Scientist: An arginine on a loop marks this site on 7,8-dihydroneopterin aldolase from Alphaproteobacteria.

The target is: MKTEIIIRNLRIHGYHGLKEAEKALGQIFEVDITCDMHTDVPPRDVMEDTVCYGEICDLVVSVSENEVFNLIETLAERIASAIFASFPPIQKVRVEIRKPRAPIRHIVNHVGIAIERDRHG

The starting 65-residue minibinder is: EDEKEKLFEEIFEMLKDNFEYAKELAKNKDYSEEGAEWVEFYKKKLEKIAKEKGFEKLFKKYLLQ

Co-folded model of the target and the binder:
Amino acid sequence: MKTEIIIRNLRIHGYHGLKEAEKALGQIFEVDITCDMHTDVPPRDVMEDTVCYGEICDLVVSVSENEVFNLIETLAERIASAIFASFPPIQKVRVEIRKPRAPIRHIVNHVGIAIERDRHG
Amino acid sequence: EDEKEKLFEEIFEMLKDNFEYAKELAKNKDYSEEGAEWVEFYKKKLEKIAKEKGFEKLFKKYLLQ
């Protein structure tokens, strides 16, 4: 059975960005994560057979707190890599990162990026 | 000095936008505690930046507006 772990609109603080003001103040980023894993049929109803989404959230926060990137694409790639390294059952990861208050001249609700990675791709 | 004031203006505009975002969260019943935490977080961060960058005078000026 294919199981999808869903994290929507995780809010994290980080200093990521090219602008000096972004590096100085930081900002709140919104993050969506989807992780695919294989589960047995019928499931055994045990935590050992799944991945805790709280631990995935903790990992994402840790990556953003311990590193600073110029591009949110790089942050997303680092998050995907960290998830694969920390949670072996996960086979595919989608990461979307949004800047709800991006410092640009245009009036938008937000800007953002999304990446999708397979563990073996 | 003009470069320092321009950087402060950019930081202040980002601060206003982030405060508005946090205040919107604080008004939402589902996220009010989270929003309040972000508001306090940005208050502390502004105090730190003001001390580190020598923006204290400009900070006081813009907060009184």
């Amino acid at each position: 059975m294919k199981t999808e772990i869903i994290i929507r609109n995780l809010r994290i603080h980080g200093y990521h960005g090219l602008k000096e003001a972004e590096k100085a103040l930081g900002q709140i980023f919104e993050v969506d994560i989807t992780c695919d894993m294989h589960t047995d049929v019928p499931p055994r109803d045990v935590m050992e057979d799944t991945v805790c989404y709280g631990e995935i959230c903790d990992l994402v926060v840790s990556v953003s707190e311990n590193e600073v990137f110029n591009l949110i694409e790089t942050l997303a790639e680092r998050i995907a890599s960290a998830i694969f390294a920390s949670f072996p059952p996960i086979q595919k990861v989608r990461v979307e990162i949004r800047k709800p208050r991006a410092p640009i001249r245009h009036i938008v609700n937000h800007v953002g990026i999304a990446i999708e990675r397979d563990r073996h791709g | 000095e003009d470069e320092k004031e321009k950087l402060f203006e950019e930081i202040f505009e980002m601060l206003k936008d982030n405060f508005e975002y946090a205040k919107e969260l604080a008004k939402n019943k589902d996220y009010s505690e989270e929003g309040a935490e972000w508001v306090e977080f940005y208050k502390k961060k502004l105090e730190k930046i003001a001390k580190e960058k020598g923006f204290e005078k400009l900070f006081k000026k813009y907060l009184l507006q």

Colleague: Every structure and outcome here is a computed prediction, with no experiment behind it.

Scientist: The first step changes the binder's first helix with E5Q/D17S/N18Q. The start has no reliable placement, so its contacts are unknown. Does the variant hold on as well?

Colleague: Yes, and far better, the predictions say, so it becomes the best design so far. Gln18 rests against target Gln27 and hydrogen-bonds to the Ile28 backbone, Ser17 grazes target Arg101, and Gln5 makes no lasting contact. Glutamine's extra reach may matter, though the swaps come together.

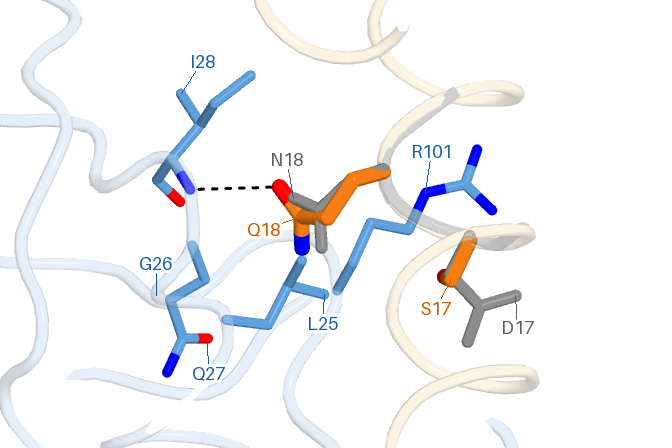
N18Q and D17S near target Gln27, Ile28 and Arg101, with old side chains gray, new ones orange and target residues blue. Only one of the repeated predictions is pictured each time, with dashes for its possible hydrogen bonds; the text follows the consensus of the predictions, so the two can differ.

Scientist: Binder Leu7 meets target Glu20, Glu10 brushes Ala21, and Trp38, on the second helix, covers Arg11, Ile12, His13 and Ile28. Does L7F/E10Y/W38F strengthen binding?

Colleague: No, predicted binding gets much weaker, with no dependable pose. Phenylalanine may be too small for the surface tryptophan covers.

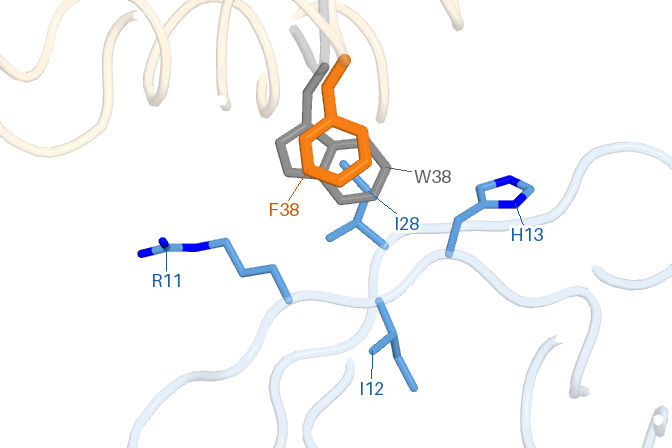
W38F beside target Arg11, Ile12, His13 and Ile28.

Scientist: Q18Y/W38L replaces that tryptophan and the glutamine bonded to target Ile28. Up, down or flat?

Colleague: Sharply down in the predictions, and the binder finds no settled position. It probably misses both the amide's hydrogen bond and the broad ring.

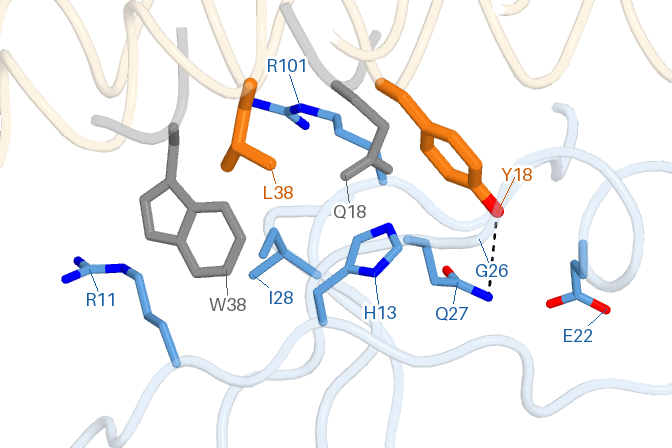
Q18Y and W38L near target Arg11, His13, Gln27 and Ile28.

Scientist: Binder Ile11 lies against target Ala21 and Ala24, while Glu20 and Glu24 form salt bridges to target Arg101. Would I11L/E20M/E24D mature affinity?

Colleague: No, it greatly erodes predicted affinity. Leu11 keeps only target Ala21, and Met20 cannot pair with Arg101, although Asp24 still does. Thinner packing and a lost charge pair may share the blame.

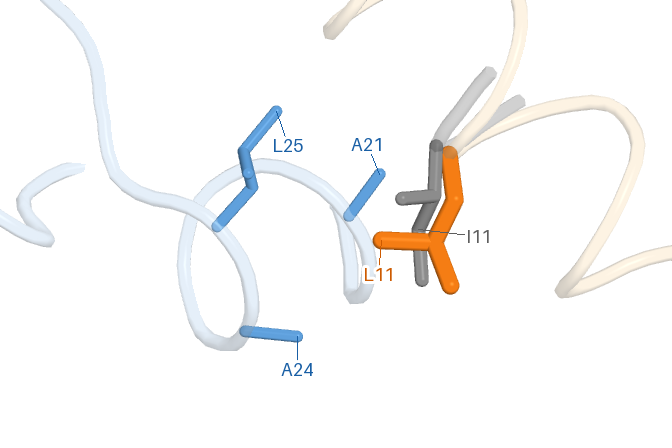
I11L beside target Ala21, Ala24 and Leu25.

Scientist: I11M/Y21D changes that isoleucine and binder Tyr21, which hydrogen-bonds to target Arg11 and Glu30 and presses against Ile28, Pro100 and Arg101. Does it attach better?

Colleague: No, it is expected to attach far less well, with no clear pose. Aspartate might seem suited to nearby arginines, but it lacks the ring and could repel target Glu30.

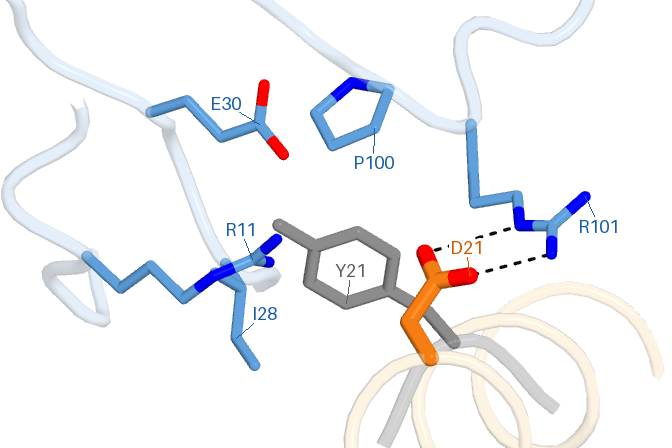
Y21D among target Arg11, Ile28, Glu30, Pro100 and Arg101.

Scientist: Binder Tyr31, in a loop, skims target Asn9 and Arg11, Phe41 leans on His13, and Lys53 grazes Ala24. With Y31M/F41V/K53E, does it hold on any differently?

Colleague: Yes, its modelled hold drops steeply and its placement becomes uncertain. Losing the ring against target His13 is one plausible cause.

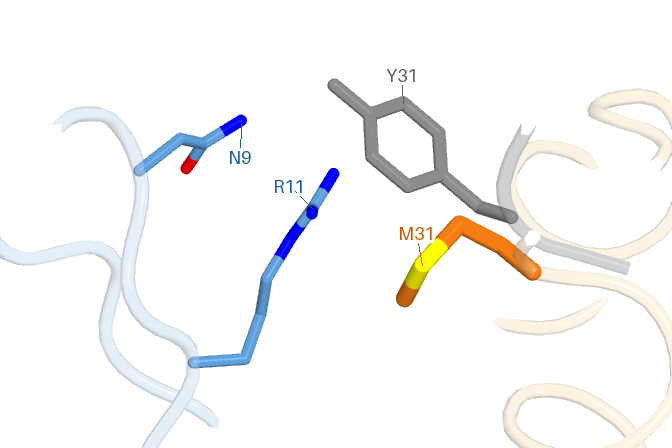
Y31M near target Asn9 and Arg11.

Scientist: Binder Met14 sits among target Ala21, Glu22, Leu25, Gln27 and Pro103, Leu15 meets target Leu25, and Phe41 meets His13. Does M14F/L15G/F41Y hold on as well as before?

Colleague: Yes, and better by prediction, so all three swaps carry forward. Phe14 keeps methionine's partners, while Gly15 hardly reaches the target. Tyr41 retains His13 and adds hydrogen bonds to target Tyr15 and the Leu25 backbone. Binder Ser17 and Gln18 gain hydrogen bonds with target Arg101. These gains apparently outweigh salt bridges lost by binder Glu20 and Glu34.

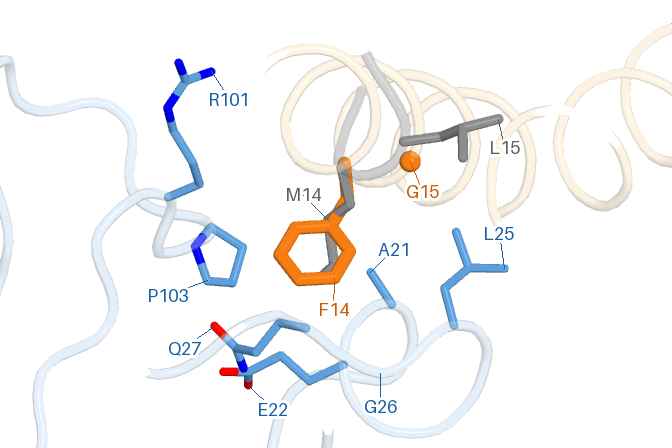
M14F and L15G near target Ala21, Glu22, Leu25, Gln27 and Pro103.

Scientist: I11L/F14K/Y41N replaces both new rings, plus Ile11, now against target Ala21 and Leu25. Does that strengthen the hold?

Colleague: No, computed binding is far weaker, without a trustworthy pose. Lysine probably puts charge where nonpolar packing is needed, and asparagine may fall short of tyrosine's partners.

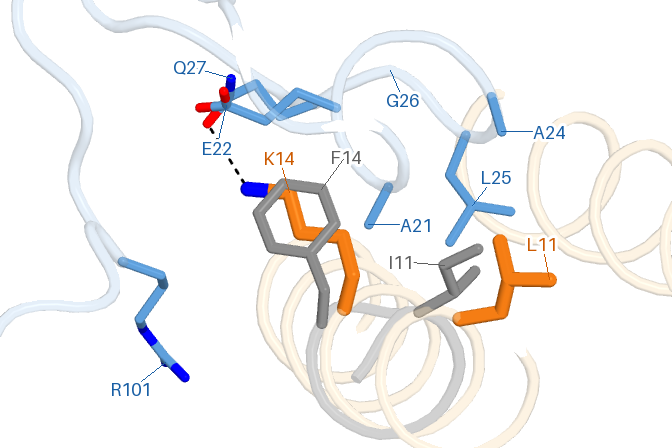
F14K and I11L near target Ala21, Glu22, Leu25 and Gln27.

Scientist: F14G/Y21R/W38M changes the rings lying on target Leu25, Pro100 and His13, respectively. Is binding up, down or flat?

Colleague: Far down, as modelled, and no convincing placement emerges. Removing three aromatic side chains likely strips away too much packing surface.

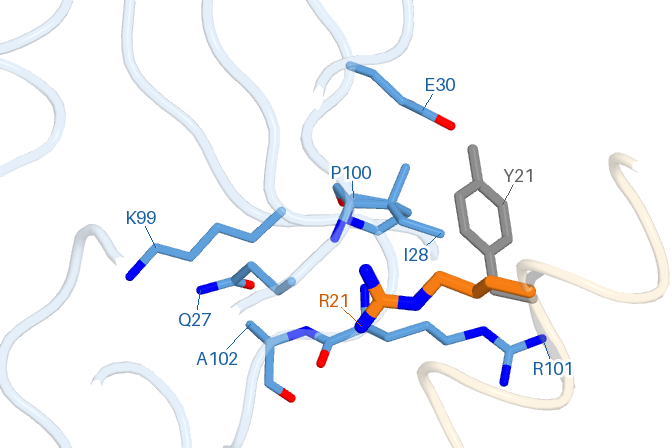
Y21R, laid onto the earlier design's pose, near target Ile28, Glu30, Pro100 and Arg101.

Scientist: Binder Gln18 bonds to the target backbone, Glu24 pairs with Arg101, and the binder's own Leu25 touches target Arg11 and Ile28. Would Q18G/E24G/L25H count as affinity-maturing?

Colleague: No, predicted affinity falls heavily and the pose is unresolved. The glycines give up side-chain bonds and may also loosen the first helix.

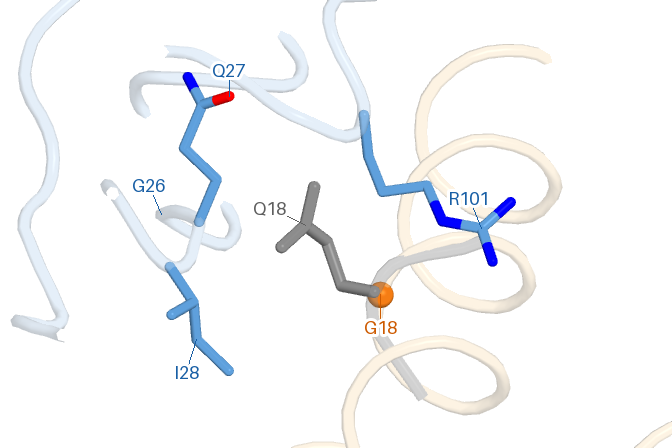
Q18G beside target Gly26, Gln27, Ile28 and Arg101.

Scientist: Binder Phe8 has no persistent target contact, and Glu20 now only brushes Arg101. After F8M/E20Q, does the binder attach better?

Colleague: Yes, it is predicted to, making this the best design so far. Met8 still lacks a steady partner and Gln20 still only brushes Arg101. Binder Leu46 gains contact with target Leu25 while binder Tyr42 and Lys45 each lose an interaction there. The contacts don't clearly explain the improvement.

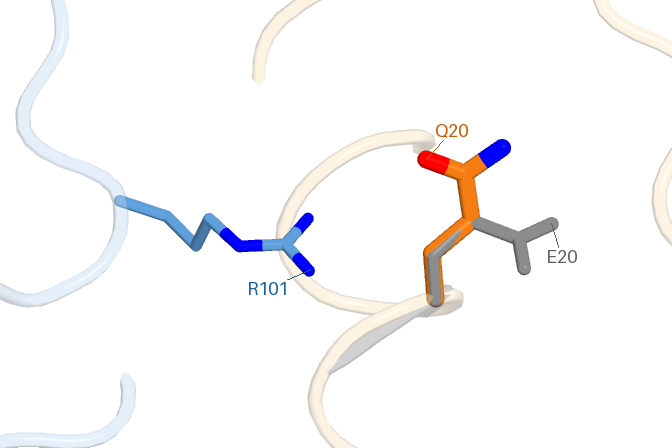
E20Q beside target Arg101.

Scientist: Binder Ile11 touches target Ala21 and Leu25, and binder Leu25 touches Arg11 and Ile28. Does I11F/L25Q change the hold?

Colleague: Yes, the modelled hold weakens. Phe11 adds target Ala24, and Gln25 hydrogen-bonds to Arg11, but leucine's packing disappears and binder Leu7 leaves target Glu20. The new contacts seemingly fail to repay those losses.

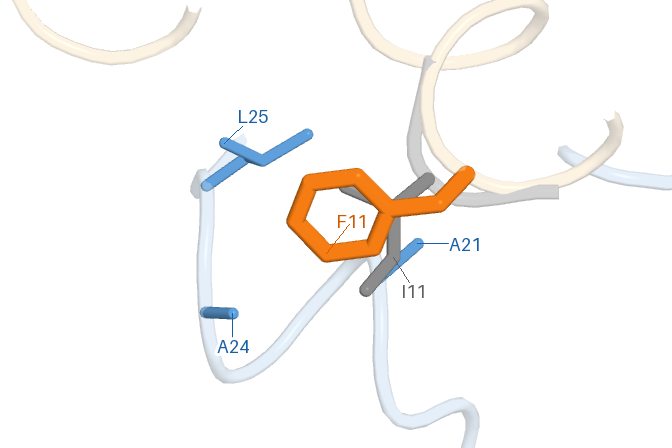
I11F against target Ala21, Ala24 and Leu25.

Scientist: E10V/I11M/Y31D changes the same isoleucine and two residues that skim target Ala21 and Arg11. Does it still hold as well?

Colleague: No, less well in the predictions. Val10 has no regular partner, Met11 keeps isoleucine's, and Asp31 forms a salt bridge with target Arg11. Packing lost by binder Leu7 and Leu46 may cost more than that bridge supplies.

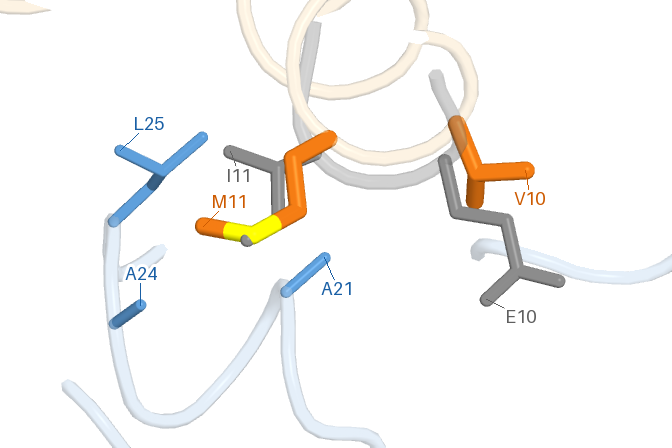
I11M and E10V near target Ala21, Ala24 and Leu25.

Scientist: Binder Lys29, in the loop, has no stable contact, while Tyr41 bonds to target Tyr15 and the Leu25 backbone. Does K29P/Y41F strengthen binding?

Colleague: No, expected binding is much weaker. Phe41 stays on target His13 but loses both hydrogen bonds, suggesting the hydroxyl matters. Pro29 gains no contact, though it could distort the loop.

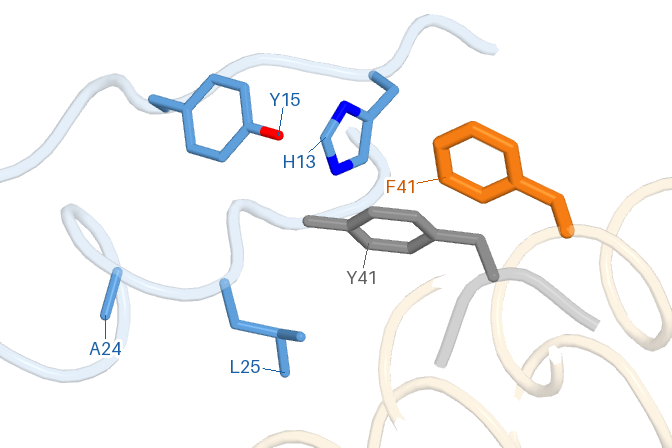
Y41F beside target His13, Tyr15 and Leu25.

Scientist: Binder Phe14 spans target Ala21 to Pro103 across the site, and Ala22 grazes Ile28. Tyr42 lies on target His13 and Leu25, bonding to His13 and the Gly26 and Gln27 backbones. Up, down or flat after F14S/A22V/Y42Q?

Colleague: Predicted binding goes far down, and the binder shifts. Ser14 keeps only target Ala21, adding a bond to its backbone, while Val22 and Gln42 make just glancing contacts. The two lost rings probably help seat the helices.

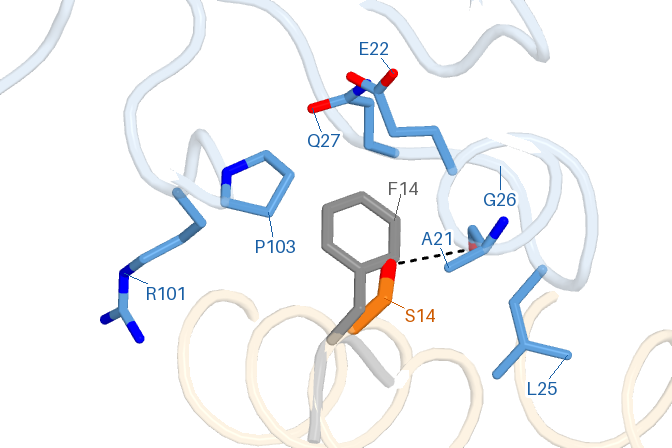
F14S among target Ala21, Glu22, Leu25, Gln27 and Pro103.

Scientist: Binder Glu24 pairs with target Arg101, binder Leu25 meets Arg11 and Ile28, and Lys45 skims target Ala24 and Leu25. Would E24Y/L25E/K45M mature affinity?

Colleague: No, it erodes computed affinity badly. Tyr24 loses touch with the target, Glu25 pairs with Arg11, and Met45 settles on target Leu25. The new salt bridge apparently cannot replace the old one plus the packing on Ile28.

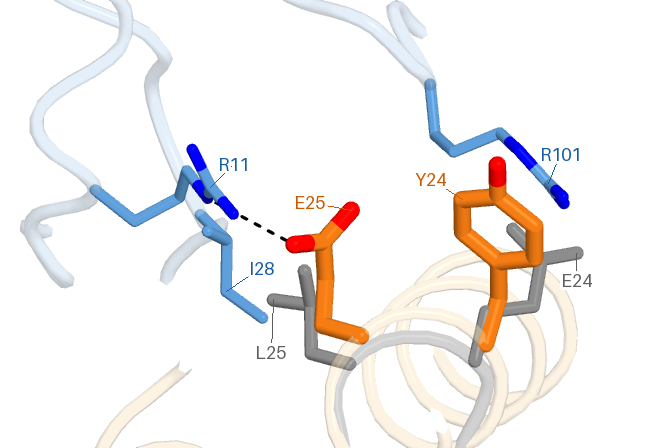
L25E and E24Y near target Arg11, Ile28 and Arg101.

Scientist: F14T/S17Y/W38I replaces the rings on target Leu25 and His13, and the serine hydrogen-bonded to Arg101. Does it attach better?

Colleague: No, it is modelled to attach less well. Thr14 keeps only target Leu25, Ile38 keeps only Ile28, and binder Glu24 loses its salt bridge. Tyr17 lies against target Arg101 and Pro103, perhaps offsetting some lost packing.

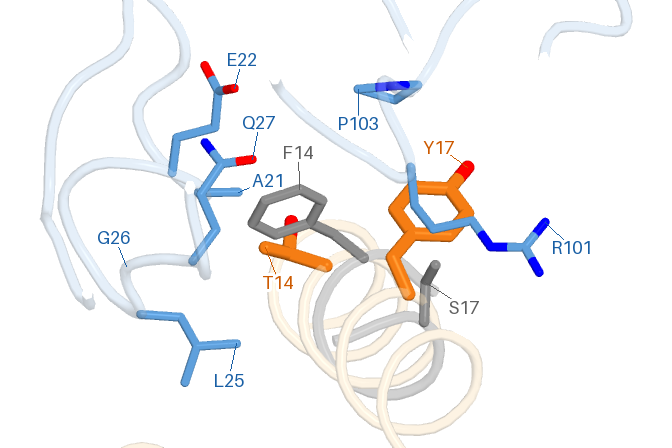
F14T and S17Y near target Leu25, Arg101 and Pro103.

Scientist: Binder Gln18 bonds to the target backbone, Tyr21 bonds to Arg11 and Glu30, and Lys45 grazes the target helix. With Q18N/Y21V/K45Q, is the hold any different?

Colleague: Yes, much of the predicted hold goes, along with any definite pose. Asparagine may be too short to reach the backbone, and valine offers neither ring nor hydroxyl.

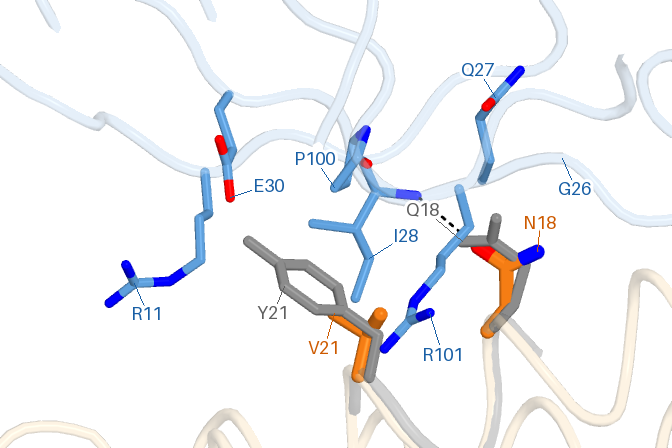
Y21V and Q18N near target Arg11, Ile28, Glu30 and Arg101.

Scientist: Binder Glu10 and Ala22 lightly touch target Ala21 and Ile28, respectively, and Ile11 rests on target Ala21 and Leu25. Does E10D/I11M/A22L hold on as well?

Colleague: No, far less well by prediction. Asp10 and Leu22 remain marginal, and Met11 adds target Ala24. Despite new hydrogen bonds elsewhere, binder Ser17 loses its bonds to target Arg101 and Gln18 its bond to Ile28, which may explain the drop.

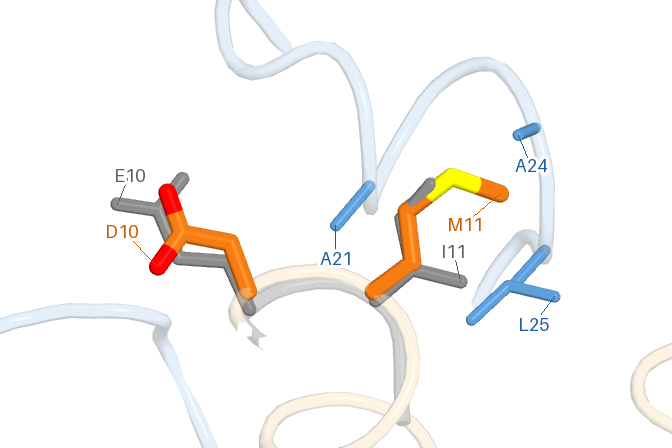
I11M and E10D near target Ala21, Ala24 and Leu25.

Scientist: Which design is best overall?

Colleague: The one combining E5Q/D17S/N18Q, M14F/L15G/F41Y and F8M/E20Q. It is predicted to bind far better than the start, with a confidently modelled interface.

Its sequence is: EDEKQKLMEEIFEFGKSQFQYAKELAKNKDYSEEGAEWVEYYKKKLEKIAKEKGFEKLFKKYLLQ

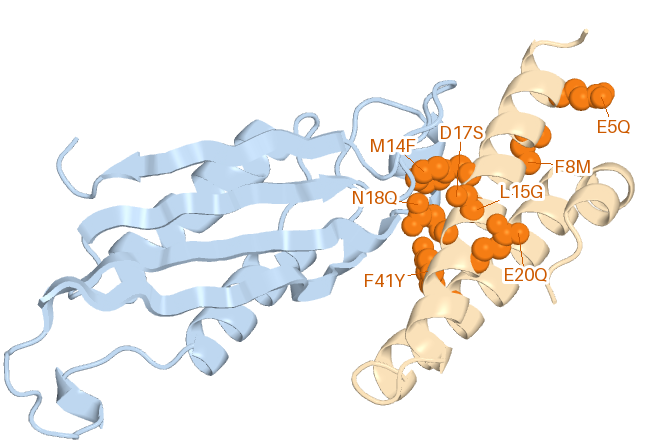
The final complex, with the target pale blue, the binder pale orange and side chains that differ from the start as orange spheres.

Scientist: So what does this target want from a binder?

Colleague: The predictions favor aromatic side chains on both binder helices: Phe14 against target Leu25 and Pro103, Trp38 across the target strands, and tyrosines at 21, 41 and 42 that both pack and hydrogen-bond. They favor Gln18 reaching the target backbone, with Ser17 and acidic Glu24 engaging target Arg101. Binder Leu7, Ile11, Leu25 and Leu46 supply the surrounding nonpolar packing.

Since no swap comes alone, these individual roles are inferences. Still, the predictions argue against shrinking the rings, dropping the Tyr41 hydroxyl, shortening Gln18, or trading established packing for a polar contact with target Arg11.